# A nanobody against a Fagaceae pentatricopeptide repeat protein

Target, a pentatricopeptide repeat-containing protein from Fagaceae, possibly a single domain of it: MSELERQEEFALAVKVFKVIRKQDWYRPDAYLYKDLIISLAKCQKMDDAMQLWEDMRKENLFPDSQTYTEMIRGFLRQGSPADAMNIYEDMMKSPEPPEELPFRILLKGLLPHPLLRNRVKQDFEELFPERHVYDPPEEIFGLR

Starting binder, a 112-residue nanobody (VHH): EVQLVESGGGLVQAGGSLRLSCVASGITLGSKYLAWYRQPPGNERDWVATIFKEYINYADSVKGRFTVSRDNAKNTLYLQMNSLEPEDTATYYCWDFQNDIWGQGTLVTVSS

Computed backbone of the complex, before any changes:
């Protein structure tokens, strides 16, 4: 996707979000919530993404694993590990069975935060006992 | 040789209570990710509740009425079902996520 197409996608997501927030009678379905939340998270509009997240939960709709992954990724990119952990705690209460990807994204982003990382690592190892968590050498912090 | 065996099902009047048990052999339930599902007659299996460490969650249809718990000393998962209604009639199954093992089920029938 070209940079212009990404900016157009982000602008559309913000525009649709503003329209939805003005409607008293319109209730998005789970697919629309998912698409908008993911788009907002990718463009770093995390406050707006959280607002739609709260609206979705008020309607008893739950995010899927992809939505959890992108919210976690979004907060980690913002340097907000506490907010990423809040999304993680909510994911652990999800009706859907655990999937590996959101854990791996979180464990990578928590490399600078060993106490939080160890907590998530213990949960991951218990849920997926045949999987290994990569504990990278020092060069990983420089992005290899 | 890993098995999960449910018990405690039966016929109960609406408004009544039952406690289901799921006893594990060949594995330790411990901190495993465990769930209860139910299959109403002629329908697909529906999720009921999940327990993993301190993380507990329930289907909206059973919140406030059902409680999941485990007793690691007895290697047993429980489902306490209160205020039962006819729509709770189903075969109830326990599930071990890590091993992908289901019990054989225990039938709960709630009469009006």
């Amino acid at each position: 996707m070209s940079e212009l197409e990404r900016q157009e996608e982000f602008a559309l997501a913000v525009k649709v979000f503003k329209v939805i927030r003005k409607q008293d009678w319109y209730r998005p379905d789970a697919y629309l919530y998912k698409d908008l939340i993911i788009s907002l998270a990718k463009c770093q509009k995390m406050d707006d993404a959280m607002q739609l997240w709260e609206d979705m939960r008020k309607e008893n709709l739950f995010p899927d694993s992809q939505t959890y992954t992108e919210m976690i990724r979004g907060f980690l990119r913002q340097g907000s590990p506490a907010d990423a952990m809040n999304i993680y705690e909510d994911m652990m209460k999800s009706p859907e069975p655990p999937e590996e990807l959101p854990f791996r994204i979180l464990l990578k982003g928590l490399l600078p935060h060993p106490l939080l990382r160890n907590r998530v690592k213990q949960d991951f190892e218990e849920l997926f006992p045949e999987r290994h968590v990569y504990d990278p050498p020092e060069e990983i912090f420089g992005l290899r | 040789e890993v098995q999960l065996v449910e018990s405690g099902g039966g016929l109960v009047q609406a408004g009544g209570s039952l406690r289901l048990s799921c006893v594990a052999s060949g594995i330790t339930l411990g901190s495993k990710y465990l769930a209860w599902y139910r299959q109403p007659p002629g329908n697909e299996r529906d999720w009921v509740a999940t327990i993993f460490k301190e993380y507990i969650n329930y289907a909206d249809s059973v919140k406030g009425r059902f409680t999941v718990s485990r007793d690691n000393a007895k290697n047993t998962l429980y489902l306490q079902m209160n205020s039962l209604e006819p729509e709770d009639t189903a075969t109830y199954y326990c599930w071990d996520f890590q091993n992908d093992i289901w019990g054989q089920g225990t039938l709960v029938t709630v009469s009006s």

Residues are numbered sequentially along each chain, not by an antibody scheme. All structures and binding effects here come from computation, and none has been measured.

The site on the target spans two helical stretches and the loop between them. One helix presents Glu89, Met92 and Lys93, and the other Arg119, Asp123, Glu126 and Leu127, with Phe128 just past its end. The loop carries Pro95, Pro97 and Pro98. The starting binder meets this surface with all three CDR loops and with framework Trp47. Every swap below is made in the binder, on the best design so far.

## The CDR loops and the target's helices

Trial 1 is p.Asp100Asn, in CDR3, where the aspartate has no lasting contact with the target. Under this swap, predicted affinity holds steady. Asn100 finds no partner either, although binder Lys53 now also rests against target Glu126. The charge at position 100 seems to matter little, and the swap is not kept.

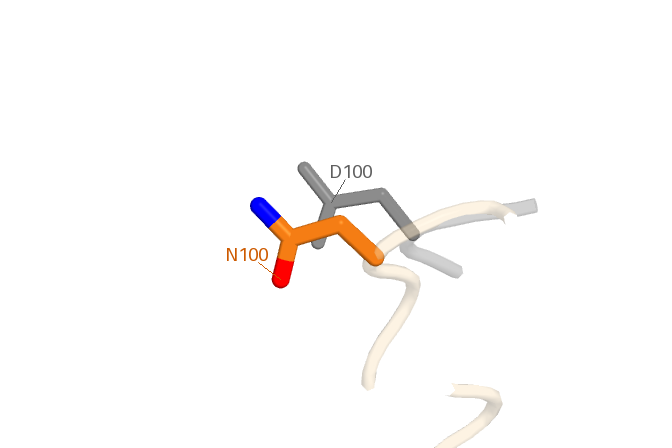
Close-up of p.Asp100Asn, with the old side chain gray and the new one orange; target residues, blue in these views, are too distant to appear here. These views use one predicted model apiece and draw its polar contacts as dashes; the discussion ignores those that don't recur across predictions.

Trial 2 is p.Tyr55Asn, in CDR2. The tyrosine lies against target Glu89 and Met92 and hydrogen-bonds to Glu89 and Arg119. Once the swap is made, the modelled interaction is severely undermined. The variant has no reliable placement on the target, so its contacts cannot be read. Asparagine can still form hydrogen bonds, but it probably lacks the reach and broad face of the ring. Tyr55 stays.

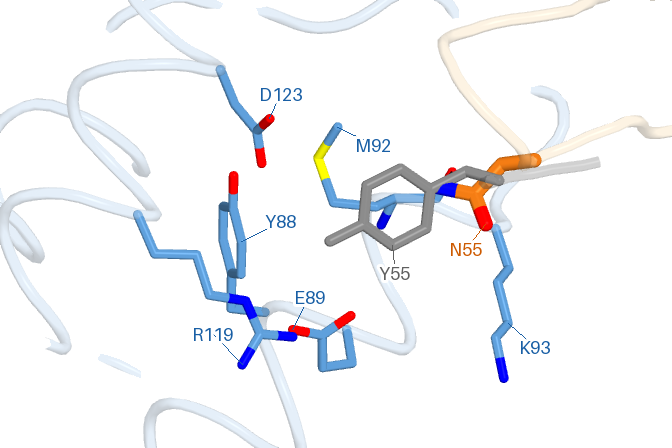
Close-up of p.Tyr55Asn, with target Glu89, Met92 and Arg119 among the residues drawn.

Trial 3 is p.Tyr33Phe, in CDR1, where the ring sits against target Pro98 and Leu127. This swap probably impairs binding, and by a large predicted margin. No dependable bound arrangement emerges. Only a hydroxyl is removed, and it has no identified hydrogen bond to the target, so the contacts do not explain the loss. A polar tip may matter here. The swap is dropped.

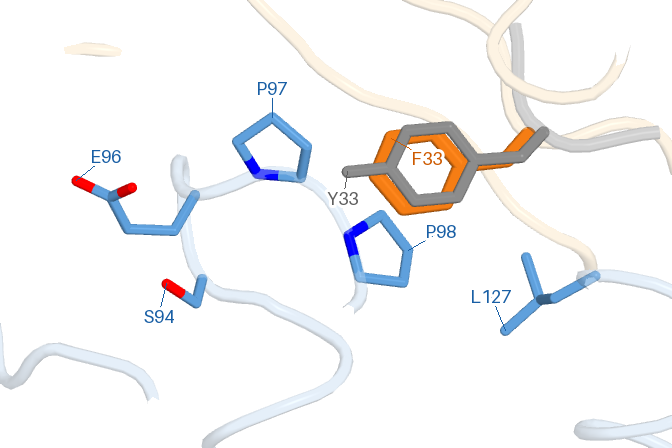
Close-up of p.Tyr33Phe beside target Ser94, Glu96, Pro97, Pro98 and Leu127.

Trial 4, p.Tyr55His, returns to the CDR2 tyrosine that touches target Glu89, Met92 and Arg119. After this swap, the binder is expected to show a loss in affinity relative to the best design so far. Its position on the target is again uncertain. Histidine does less harm than asparagine, perhaps because it keeps a flat ring, but a smaller, more polar ring would cover Met92 less well. Tyr55 is retained.

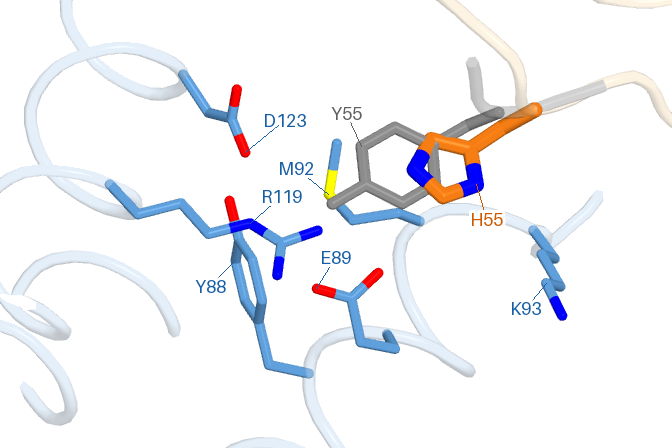
Close-up of p.Tyr55His, with target Tyr88, Glu89, Met92, Lys93, Arg119 and Asp123.

Trial 5 is p.Lys53Arg + p.Gln98Lys. In CDR2, Lys53 forms salt bridges with target Asp123 and Glu126. In CDR3, Gln98 hydrogen-bonds to the backbone of target Glu126 and touches Leu127. The double mutation is predicted to leave affinity about where it was. Arg53 keeps the bridge to Asp123 and bonds to the backbone of target Gln122, while Lys98 lies against target Pro129. Binder Lys32 picks up a salt bridge to Glu126. Both acids thus keep a positive partner, which may explain the even result. Neither swap is carried forward.

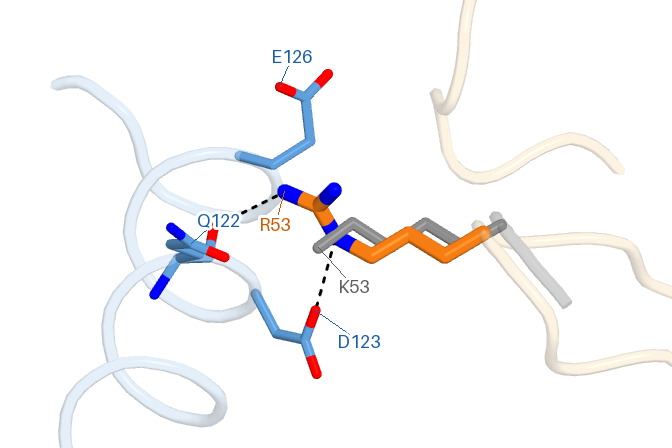
Close-up of p.Lys53Arg with target Gln122, Asp123 and Glu126.

Trial 6 is p.Ser31Gly, in CDR1, where the serine hydrogen-bonds to target Glu126. Applied to this binder, the swap is predicted to be beneficial for binding. Gly31 only grazes Glu126, so the contacts do not account for the gain. Glycine allows backbone angles that other residues resist and may let the loop settle better, while an exposed hydrogen bond often adds little over one made with water. This variant becomes the best design so far.

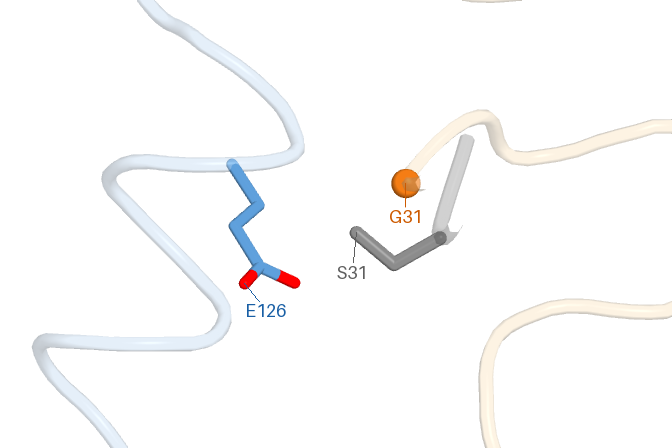
Close-up of p.Ser31Gly next to target Glu126.

Trial 7 is p.Tyr55Phe. In the Gly31 design, this CDR2 tyrosine lies against target Glu89 and Met92 without its earlier hydrogen bonds. Under the swap, computed affinity holds steady. Phe55 touches the same two residues. Together with the asparagine and histidine results, this suggests that a large, mostly nonpolar ring matters more here than the hydroxyl. With nothing gained, Tyr55 remains.

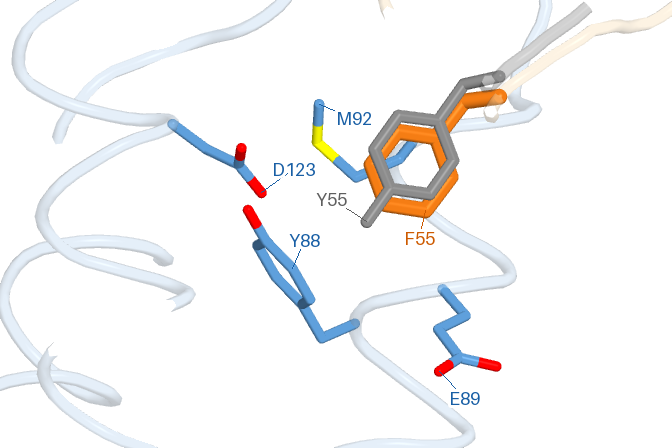
Close-up of p.Tyr55Phe with target Tyr88, Glu89, Met92 and Asp123.

## The edges of the target's proline-rich loop

Trial 8 is p.Asn57Ser, in CDR2. The asparagine rests against target Lys93 and hydrogen-bonds to its backbone. Once the swap is made, the predicted interaction is strengthened. Ser57 keeps both contacts, so no new partner explains the improvement. A shorter side chain may make the same bond with less crowding and less motion to freeze. Ser57 joins Gly31 in the best design so far.

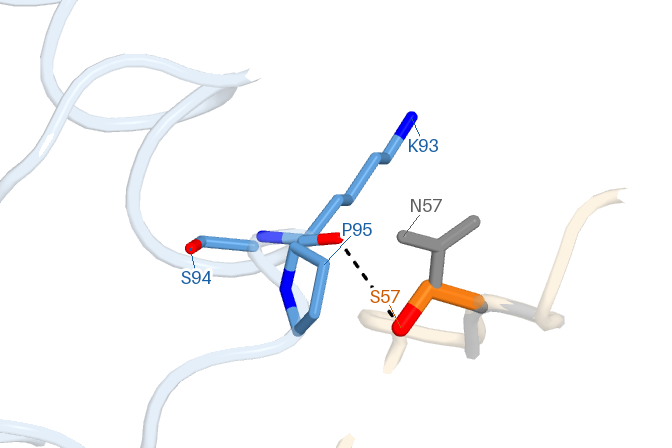
Close-up of p.Asn57Ser beside target Lys93, Ser94 and Pro95.

Trial 9 is p.Thr28Ser + p.Tyr33Arg, both in CDR1. Thr28 has no persistent target contact, and Tyr33 lies against target Pro98 and Leu127. Going by the prediction, the pair probably improves binding. Ser28 stays clear of the target. Arg33 keeps the contacts with Pro98 and Leu127 and adds hydrogen bonds to the backbone of target Ser94 and Glu96. Arginine suits such a spot, since its long stem can lie along nonpolar groups while its tip donates bonds to backbone carbonyls. That is a plausible source of the gain, but the two swaps are not tested apart. Both are carried forward.

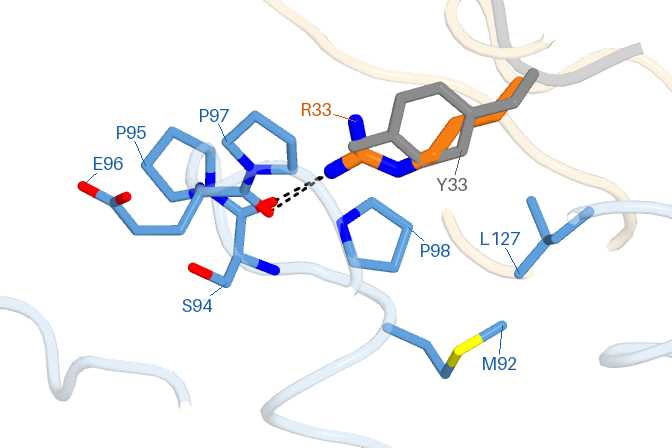
Close-up of p.Tyr33Arg, with target Ser94, Glu96, Pro98 and Leu127 among the residues drawn.

## The aromatic residues of CDR3 and CDR2, and their surroundings

Trial 10 is p.Trp95Tyr + p.Phe97Leu, both in CDR3. Trp95 lies against target Pro97, and Phe97 touches target Pro97, Pro98, Leu127 and Phe128. After these swaps, the binder is expected to show a large loss in affinity. Tyr95 holds no stable contact, and Leu97 merely brushes target Pro95. Aromatic faces stack well on proline rings, and shrinking both residues probably breaks up that fit, though the share of each is unknown. Neither is kept.

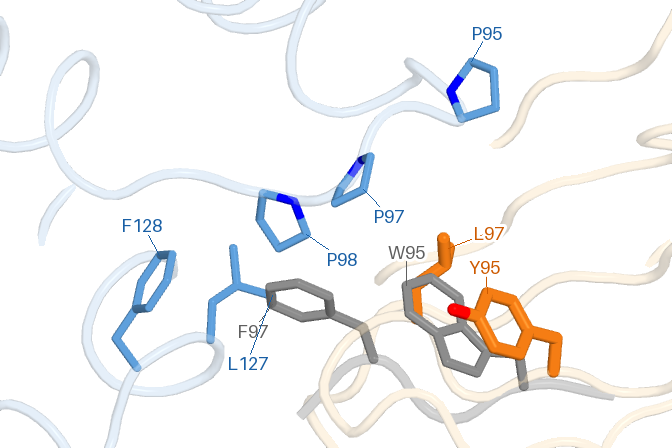
Close-up of p.Trp95Tyr + p.Phe97Leu with target Pro95, Pro97, Pro98, Leu127 and Phe128.

Trial 11 is p.Tyr55Asp + p.Phe97Tyr. In the best design so far, CDR2 Tyr55 lies against target Glu89, Met92 and Lys93 and hydrogen-bonds to Arg119 and Asp123. CDR3 Phe97 fills the patch around target Pro97, Pro98, Leu127 and Phe128. The double mutation severely compromises predicted affinity, and the binder cannot be placed with confidence. Aspartate removes the ring and brings a negative charge near Glu89 and Asp123, while tyrosine adds a hydroxyl to a nonpolar patch. Either could contribute, and both are discarded.

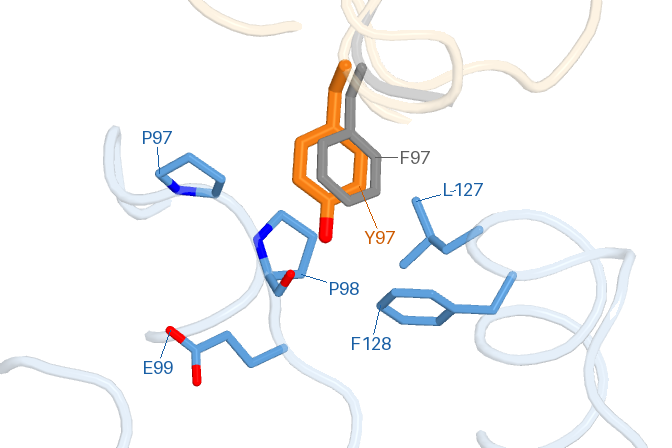
Close-up of p.Phe97Tyr, overlaid on the earlier design's pose, with target Pro97, Pro98, Glu99, Leu127 and Phe128.

Trial 12 is p.Ile56Thr, in CDR2, where the isoleucine only just reaches target Lys93. Applied to this binder, the swap is predicted to be detrimental to binding. Thr56 is equally marginal, but nearby contacts change. Binder Lys53 no longer rests against target Glu126, and binder Tyr55 loses its hydrogen bond to target Asp123. Ile56 may therefore help hold CDR2 in shape, and it stays.

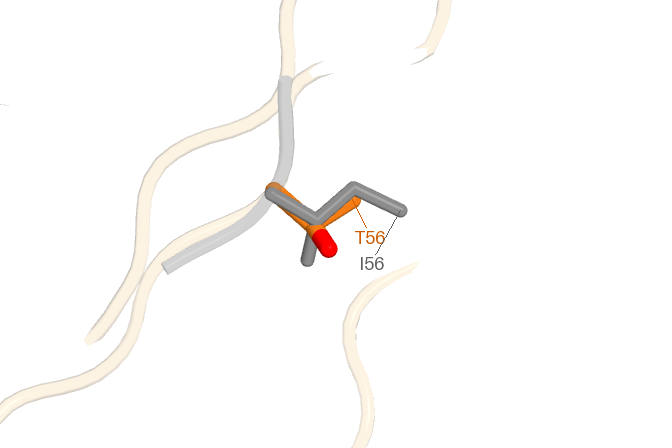
Close-up of p.Ile56Thr, with no target residue near enough to be drawn.

Trial 13 is p.Phe97Tyr alone, at the CDR3 ring that touches target Pro97, Pro98, Leu127 and Phe128. Under this swap, predicted affinity goes down. Tyr97 keeps Pro97 and hydrogen-bonds to the backbone of Pro98, but loses Leu127 and Phe128. Binder Arg33 gains a bond to the backbone of target Met92. The new bonds apparently do not repay the lost nonpolar contact. The drop is smaller than in trial 11, suggesting that Asp55 adds harm of its own there. Phe97 is retained.

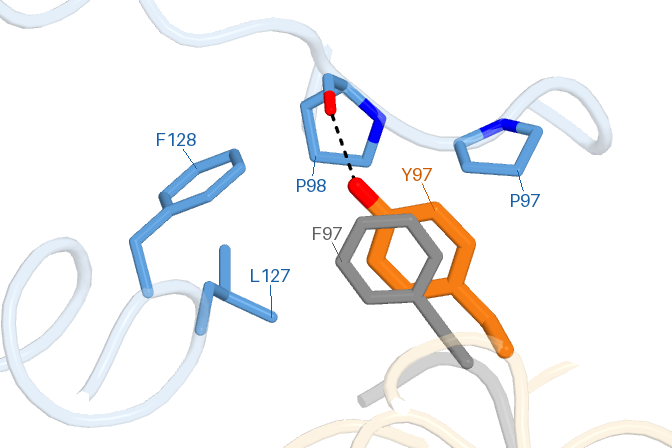
Close-up of p.Phe97Tyr with target Pro97, Pro98, Leu127 and Phe128.

Trial 14 is p.Trp95Val, at the CDR3 tryptophan that lies against target Pro97. Once the swap is made, the modelled interaction is badly undermined. Val95 has no lasting target contact, and binder Phe97 comes away from target Pro98, Leu127 and Phe128. The tryptophan seems both to cover a proline and to brace Phe97, which would also fit the result of trial 10. The swap is dropped.

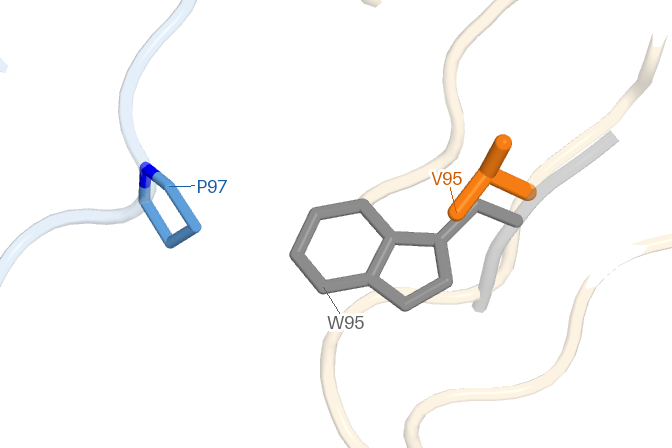
Close-up of p.Trp95Val beside target Pro97.

## CDR1 and the backbone of the target's loop

Trial 15 is p.Arg33Ile. This CDR1 arginine bonds to the backbone of target Ser94 and Glu96 and lies along Pro98 and Leu127. The swap probably impairs binding, with a steep predicted drop. No trustworthy pose is found. Isoleucine offers nonpolar surface, but it is shorter and has no hydrogen-bonding tip. As with phenylalanine in trial 3, nonpolar bulk alone appears insufficient. Arg33 stays.

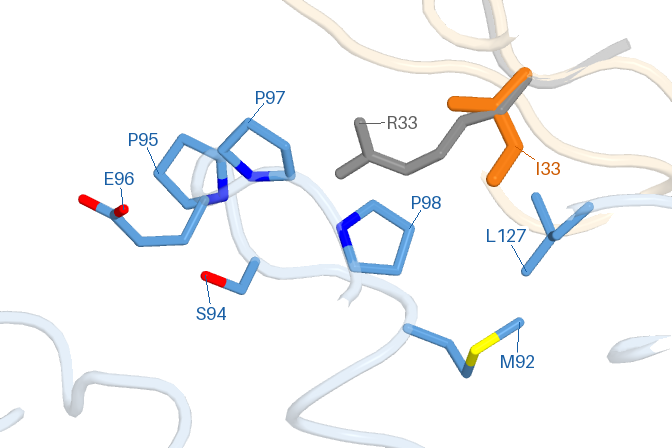
Close-up of p.Arg33Ile, overlaid on the earlier design's pose, with target Ser94, Glu96, Pro98 and Leu127 among the residues drawn.

Trial 16 is p.Arg33Ser, replacing the same arginine and its contacts with target Ser94, Glu96, Pro98 and Leu127. After this swap, the binder is expected to show a large loss in affinity relative to the best design so far. How it would sit on the target is unresolved. Serine is polar but probably too short to reach the loop backbone or cover Pro98 and Leu127. Position 33 seems to need both length and a polar end, which tyrosine and arginine share. The swap is not kept.

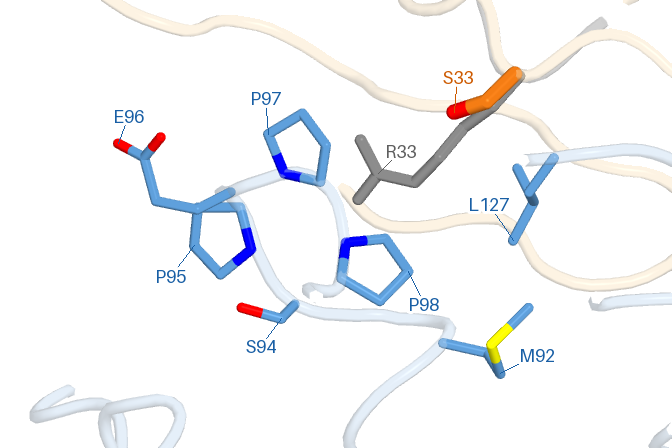
Close-up of p.Arg33Ser, with target Met92, Ser94, Glu96, Pro98 and Leu127 among the residues drawn.

## What this target wants from a binder

The best design overall comes from trial 9 and carries p.Thr28Ser + p.Ser31Gly + p.Tyr33Arg + p.Asn57Ser. It is predicted to bind far better than the starting nanobody, with a confidently modelled interface.

Its sequence: EVQLVESGGGLVQAGGSLRLSCVASGISLGGKRLAWYRQPPGNERDWVATIFKEYISYADSVKGRFTVSRDNAKNTLYLQMNSLEPEDTATYYCWDFQNDIWGQGTLVTVSS

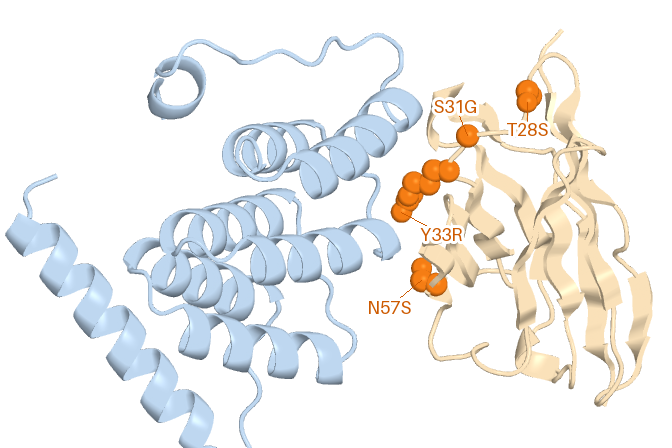
The whole final complex, with the target pale blue, the binder pale orange and the side chains that differ from the start shown as orange spheres.

The predictions favor aromatic cover for the target's nonpolar patch of Pro97, Pro98, Leu127 and Phe128, supplied by binder Trp95 and Phe97. At binder position 33 they favor a long side chain with a polar tip, with arginine reaching the backbone of target Ser94 and Glu96. Position 55 suits a large ring, tyrosine or phenylalanine, over target Glu89 and Met92. Small residues do well at 31 (glycine) and 57 (serine), and isoleucine is preferred to threonine at 56.

Around this core, binder Lys53 pairs with target Asp123 and Glu126, and binder Gln98 bonds to the Glu126 backbone, although these two positions tolerate a joint change to arginine and lysine. Other contacts are modelled but untested by any swap: binder Phe52 against target Met92, Asp123, Glu126 and Leu127, binder Trp47 against target Pro95, binder Glu54 with target Arg119, and binder Asp60 with target Asn60.

The predictions argue against short or wholly nonpolar residues at binder position 33, smaller polar ones at 55, shrinking Trp95, and adding a hydroxyl to Phe97. They do not reward hydrogen bonds won at the expense of the snug nonpolar fit around the target's prolines and Leu127.